# Nanobody variants at a loop and strand site on alkylmercury lyase

The target was alkylmercury lyase, a bacterial enzyme that cleaves carbon–mercury bonds. The binding site consisted mainly of a long loop and two short strands.

Target sequence: MDIELLVVNDCPSQETAAALLRHVLDEAGLPGTPIRTVTVTSQRQAEGLGFTGSPTIRIDGRDPFAEPGRPAGLSCRLYPTASGLAGLPEPGPLRQALERAARTPHT

Starting nanobody sequence: QLQLVESGGGLVQAGGSLRLSCTASGSAYNMGWFRQGPGKEREFVAVIFSANGYTYYVDSVKGRFTISRDNAKNTLYLQMNSLKSEDTAVYYCAAAVFERGEYVNYWGKGTRVTVSS

Modelled complex:
Amino acid sequence: MDIELLVVNDCPSQETAAALLRHVLDEAGLPGTPIRTVTVTSQRQAEGLGFTGSPTIRIDGRDPFAEPGRPAGLSCRLYPTASGLAGLPEPGPLRQALERAARTPHT
Amino acid sequence: QLQLVESGGGLVQAGGSLRLSCTASGSAYNMGWFRQGPGKEREFVAVIFSANGYTYYVDSVKGRFTISRDNAKNTLYLQMNSLKSEDTAVYYCAAAVFERGEYVNYWGKGTRVTVSS
Repeated sequence: MDIELLVVNDCPSQETAAALLRHVLDEAGLPGTPIRTVTVTSQRQAEGLGFTGSPTIRIDGRDPFAEPGRPAGLSCRLYPTASGLAGLPEPGPLRQALERAARTPHT
Repeated sequence: QLQLVESGGGLVQAGGSLRLSCTASGSAYNMGWFRQGPGKEREFVAVIFSANGYTYYVDSVKGRFTISRDNAKNTLYLQMNSLKSEDTAVYYCAAAVFERGEYVNYWGKGTRVTVSS
């Protein structure tokens, strides 16, 4: 399983997003899984990566919260949660995405 | 202080339409709609981003609901078509404003939508 955390420079949510991801990995029974942080620094890099805002979490190269048609760019991203629009995804849906990836060996 | 006032709720038969409005007392950054059905937790419905006009919807309303905004009036809209009984809820307007290193949400009082069979 390959976990990437994509952020822009000075993303205020970067540490909190990393902490959330580690917590959810522990709950999913994946405590040793490394998280690779990728800093996106230019519009060209964002377009090349299909990066649609900071922070983005990719599991085996796929964003579980992907929104088709969202433009690539160096921007902040909001996630809908039960408590409102937030800078981080909900832990439950993230955990489910990690659990699904752990059950489905990639080819 | 950012204040949000919803309107346009009411009673409608299944298959009908309603248009909700939310007027903001000042500029808002990103706005959306949430709803809380009877005995349920509040859930996300739709959001529109101020920077690029991007819209996003919960799957259960895609193709039936349309979020839009009139920036000149500081007013957010939700056009709800093909309404179903499961759309019955209090609908809340929300605005996310970036303050002190994080997003803070401001909420309206809600407007009730009841869809009868």

The site included target residues A66–P71, with charged side chains at E67 and R70, and a less polar surface formed by P12, C76, L78, P80, G84 and L85. Numbering is sequential along each chain and follows no antibody scheme. All structures and binding effects were computed, not measured. Each trial tested one binder mutation against the best design so far, called the reference.

## CDR2 and the charged loop

Trial 1 tested Y54R in CDR2, where the tyrosine hydrogen-bonded to target E67 and lay against E67, R70 and P71. With Y54R present, the binder's hold was predicted to loosen. The variant could not be placed reliably, so no contacts explained the result. The starting design remained the reference.

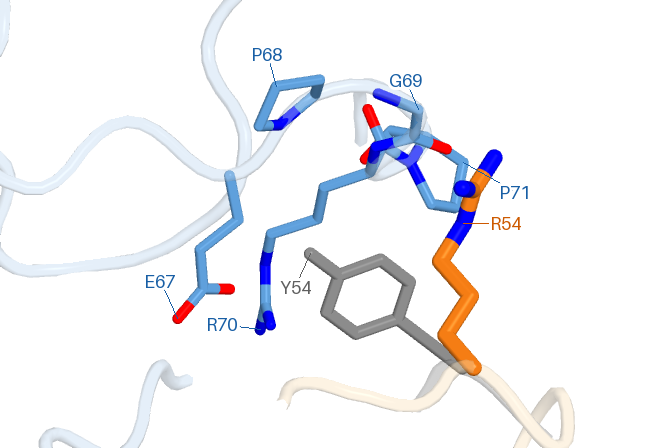
Y54R laid onto the starting design's pose, with the old side chain gray, the new one orange and target residues E67–P71 blue. In every panel, a dashed line is a polar contact in that particular model; a bond that most other predictions lack is treated as absent in the text.

## CDR1 and CDR3 around target L78

Trial 2 introduced N30A in CDR1, replacing an asparagine that rested on target L78. The predicted effect was improved engagement, and the mutation was carried forward. A30 only grazed target L78 and L85, but binder Y29 gained contact with L78 and a hydrogen bond to the target C76 backbone. The smaller residue may have let its neighbour settle into place.

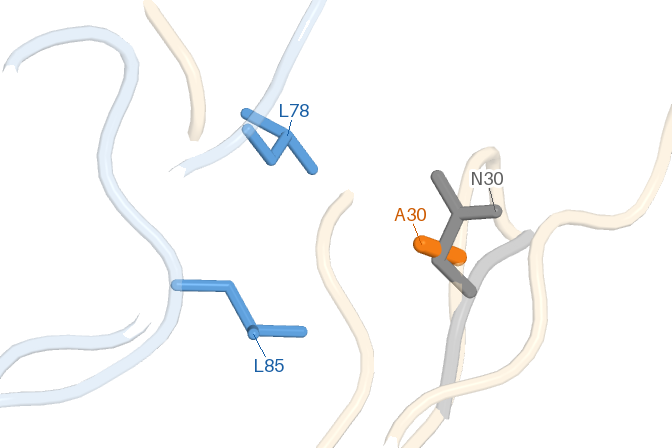
N30A beside target L78 and L85.

Trial 3 examined Y103W in CDR3, where the tyrosine touched target C76 and L78. Computed binding was greatly enhanced, and this variant became the reference. W103 touched the same two residues, and its larger ring probably covered their nonpolar surface more fully.

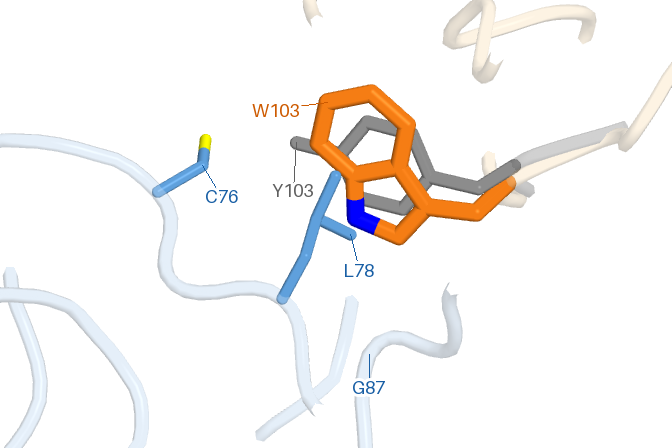
Y103W with target C76, L78 and G87.

## CDR2 and its flank near target E67 and R70

Trial 4 tested Y54E at a tyrosine that now leaned on target R70 and P71. In the model, the mutation left the binder far worse at binding, and it was dropped. E54 retained only P71, and binder Y29 lost its packing against target C76. Glutamate presumably could not replace the ring's broad surface, and it formed no salt bridge with R70.

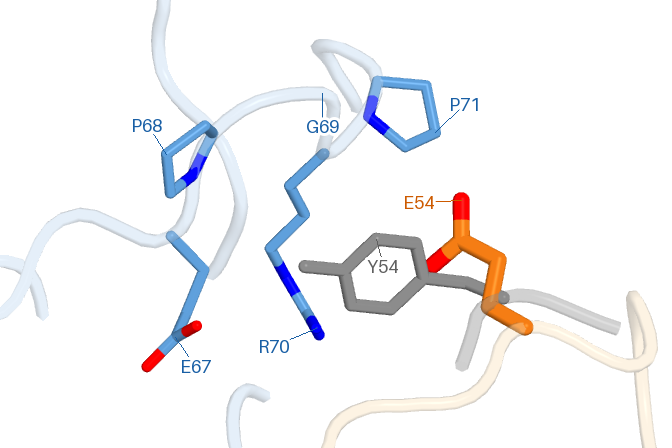
Y54E against the target loop E67–P71.

Trial 5 placed Y56V just after CDR2, where the tyrosine contacted target E67. The mutation weakened predicted binding and was not kept. V56 still touched E67, and binder Y54 gained contact with target G69, so the contacts did not explain the decline.

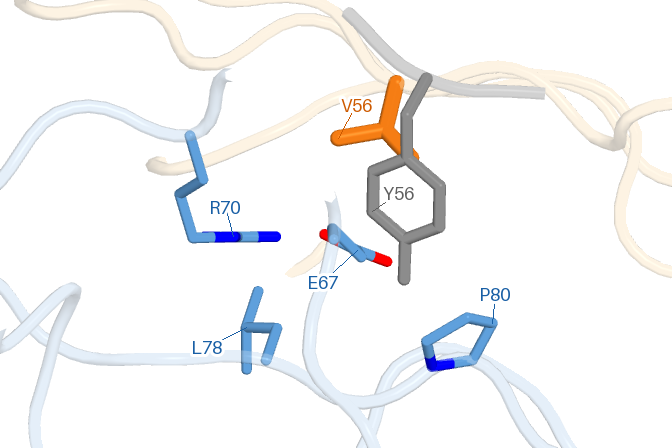
Y56V with target E67, R70, L78 and P80.

In trial 6, F49Y added a hydroxyl to a CDR2 ring that lay against target R70 and L78. With F49Y present, the hold was predicted to tighten, and the variant became the reference. Y49 kept both contacts and added hydrogen bonds to R70 and the L78 backbone. Binder Y54 also gained a hydrogen bond to target E67 and contact with G69. The new hydroxyl likely anchored a ring that already fitted well.

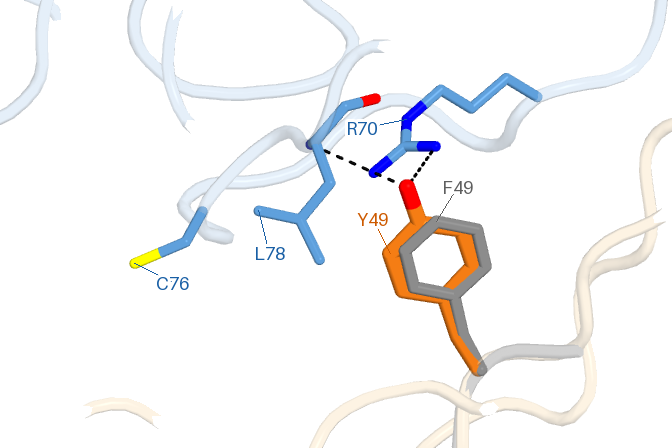
F49Y among target R70, C76 and L78.

Trial 7 tested Y56E, again replacing the tyrosine beside target E67. Predicted engagement was comparable to that of the reference, which was retained. E56 formed a salt bridge with target R70 but sat against the like-charged E67, which gained a salt bridge to binder K62. Binder Y49 lost its hydrogen bond and packing with R70, and Y54 its bond to E67. These gains and losses may have cancelled.

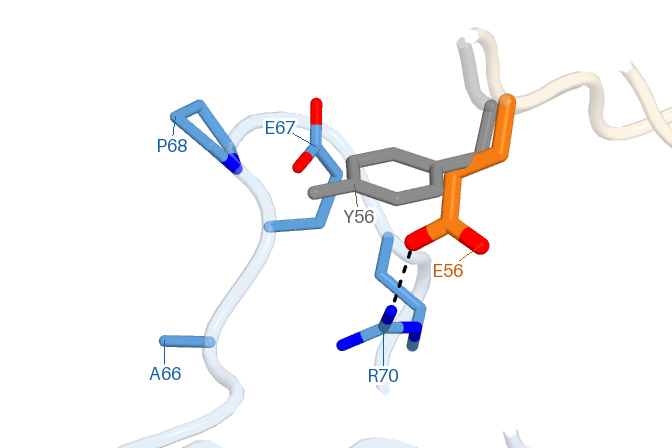
Y56E near target A66, E67, P68 and R70.

## The base of CDR3 and target L85

Trial 8 examined A96L at the base of CDR3, where the alanine touched target L85. Modelled binding was sharply diminished, so alanine stayed. L96 reached both L78 and L85 of the target. However, binder W103 lost L78 while gaining target P12, and binder N105 lost its packing on L85. The leucine appeared to crowd out its neighbours.

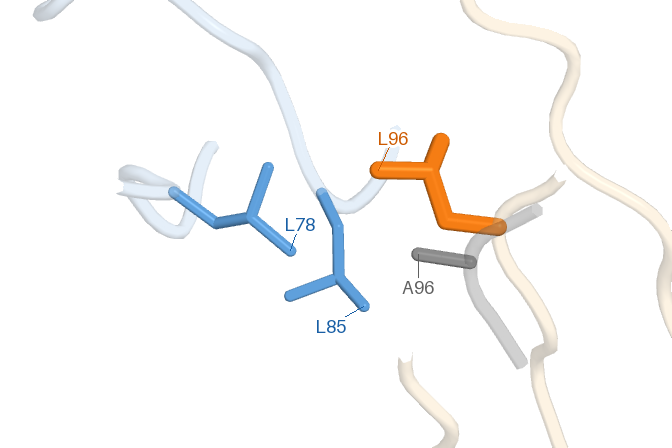
A96L beside target L78 and L85.

## Binder positions 49 and 54 around target R70

Trial 9 introduced Y49L, replacing the tyrosine that packed against and hydrogen-bonded to target R70 and L78. In the model, this left the binder worse at binding, and the reference stood. L49 merely brushed R70, and binder Y54 lost its hydrogen bond to target E67. Leucine lacked a hydroxyl and was probably too short to span the site.

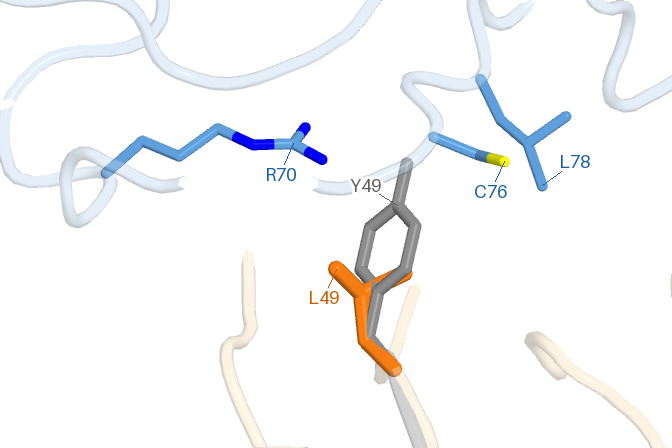
Y49L with target R70, C76 and L78.

Trial 10 tested Y54N at a tyrosine that hydrogen-bonded to target E67 and covered G69, R70 and P71. The mutation greatly weakened predicted binding and was discarded. N54 touched only P71, suggesting that a small polar group could not substitute for the ring.

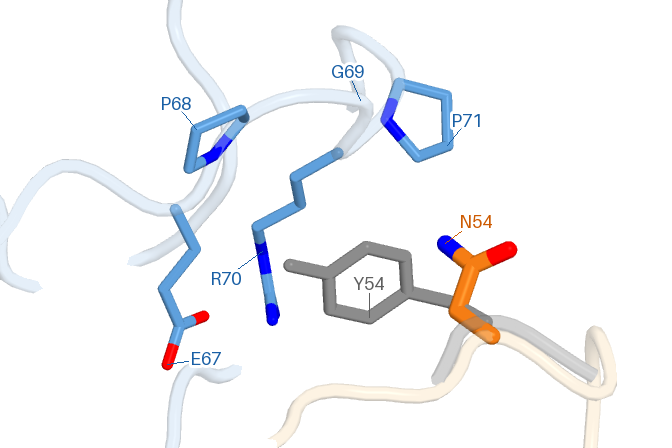
Y54N alongside target residues E67–P71.

In trial 11, Y49R put a positive charge in place of the tyrosine bridging target R70 and L78. With Y49R present, the hold was predicted to loosen greatly, and Y49 was retained. R49 made no stable target contact, and binder Y54 lost target G69. Repulsion from R70 may have compounded the loss of the ring.

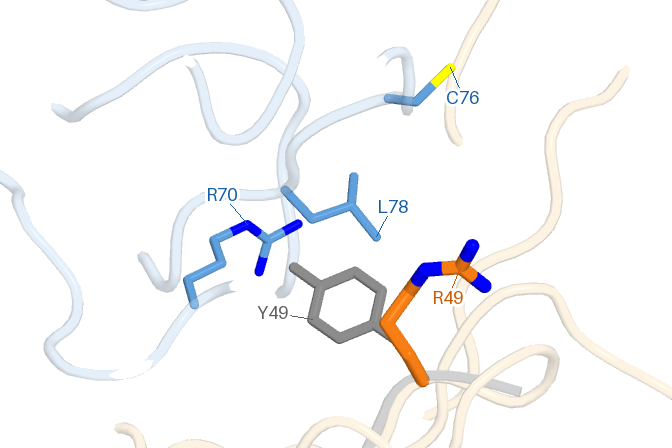
Y49R near target R70, C76 and L78.

Trial 12 applied Y54R to the current reference, whose tyrosine contacted target E67, G69, R70 and P71. The computed effect was much reduced engagement, and the reference was unchanged. R54 lay against R70 and P71, bringing two positive charges together, while binder Y49 lost its hydrogen bond and packing with R70. The charge conflict probably disturbed both binder positions.

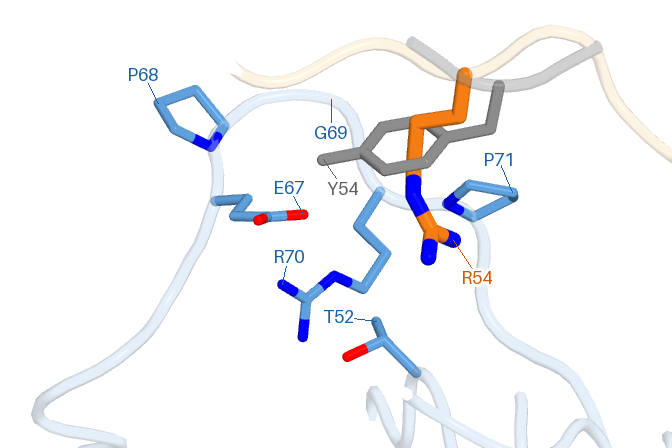
Y54R with target T52 and E67–P71.

Trial 13 examined Y49M, replacing the ring and hydroxyl that engaged target R70 and L78. Predicted binding was diminished, and the mutation was dropped. M49 touched both residues only lightly and made neither hydrogen bond. A flexible nonpolar chain seemed a poor substitute for a rigid ring.

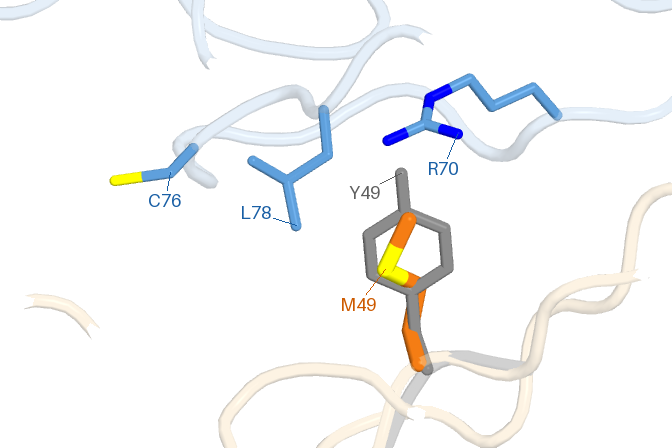
Y49M beside target R70, C76 and L78.

Trial 14 tested Y54D at the tyrosine spanning target E67, G69, R70 and P71. The model showed far worse binding, so Y54 stayed. D54 kept only P71, binder Y49 lost its packing on R70, and binder Y56 shifted from E67 to R70. As with glutamate and asparagine, lost coverage of the loop was the likely cause.

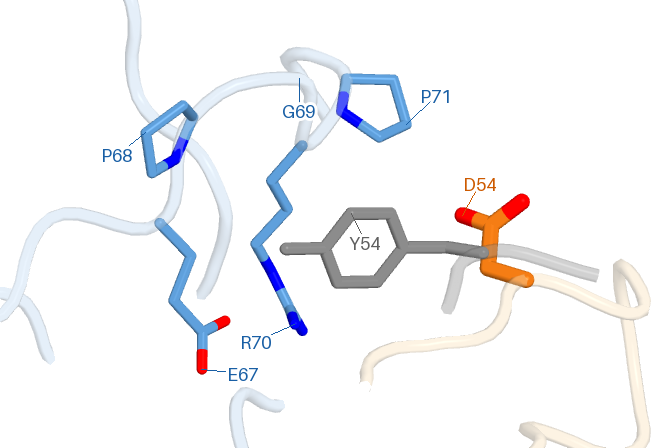
Y54D against target residues E67–P71.

In trial 15, Y54F removed the hydroxyl from the tyrosine that bonded to target E67 and rested on G69, R70 and P71. The mutation left predicted binding about as it was, and the reference was retained. F54 packed against all four residues without the hydrogen bond, implying that the ring mattered more than the hydroxyl here.

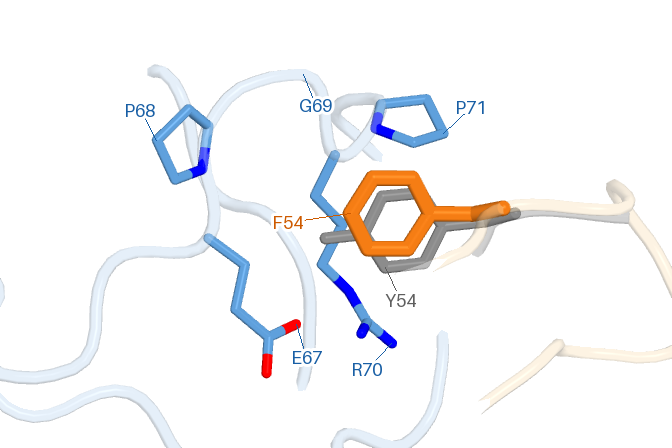
Y54F alongside the target loop E67–P71.

## CDR3 at target C76 and L78

Trial 16 tested W103Y, restoring the starting residue where tryptophan covered target C76 and L78. With W103Y present, the hold was predicted to loosen greatly, and tryptophan was kept. Y103 had the same partners, so the difference again probably lay in how fully the ring covered them.

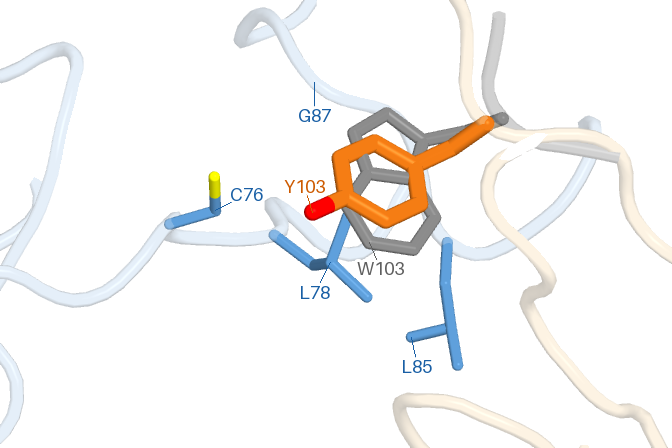
W103Y with target C76, L78, L85 and G87.

## The whole interface

The best design was the variant from trial 6, carrying N30A, F49Y and Y103W. Its predicted binding was far better than that of the starting design, and its interface was modelled with confidence.

Final nanobody sequence: QLQLVESGGGLVQAGGSLRLSCTASGSAYAMGWFRQGPGKEREFVAVIYSANGYTYYVDSVKGRFTISRDNAKNTLYLQMNSLKSEDTAVYYCAAAVFERGEWVNYWGKGTRVTVSS

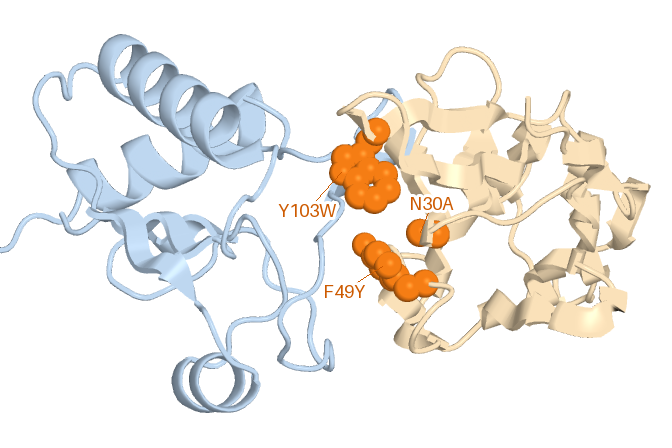
The final complex, with the target pale blue, the binder pale orange and the side chains changed by N30A, F49Y and Y103W as orange spheres.

The predictions favored aromatic residues at three binder positions: tryptophan at 103 over target C76 and L78, tyrosine at 49 bonding to target R70 and the L78 backbone, and tyrosine or phenylalanine at 54 along the charged loop. Alanine did better than the one larger residue tried at each of positions 30 and 96, apparently by leaving room for binder Y29, W103 and N105. At position 56, glutamate was tolerated in place of tyrosine, whereas valine fared worse.

Other binder contacts were not varied: F34, V47, N105 and W107 surrounded target G84 and L85, F44 met target P80, and F98 met target P12. The predictions argued against adding bulk at 96, shrinking the ring at 103, and using non-aromatic residues at 49 or 54, including arginine beside target R70.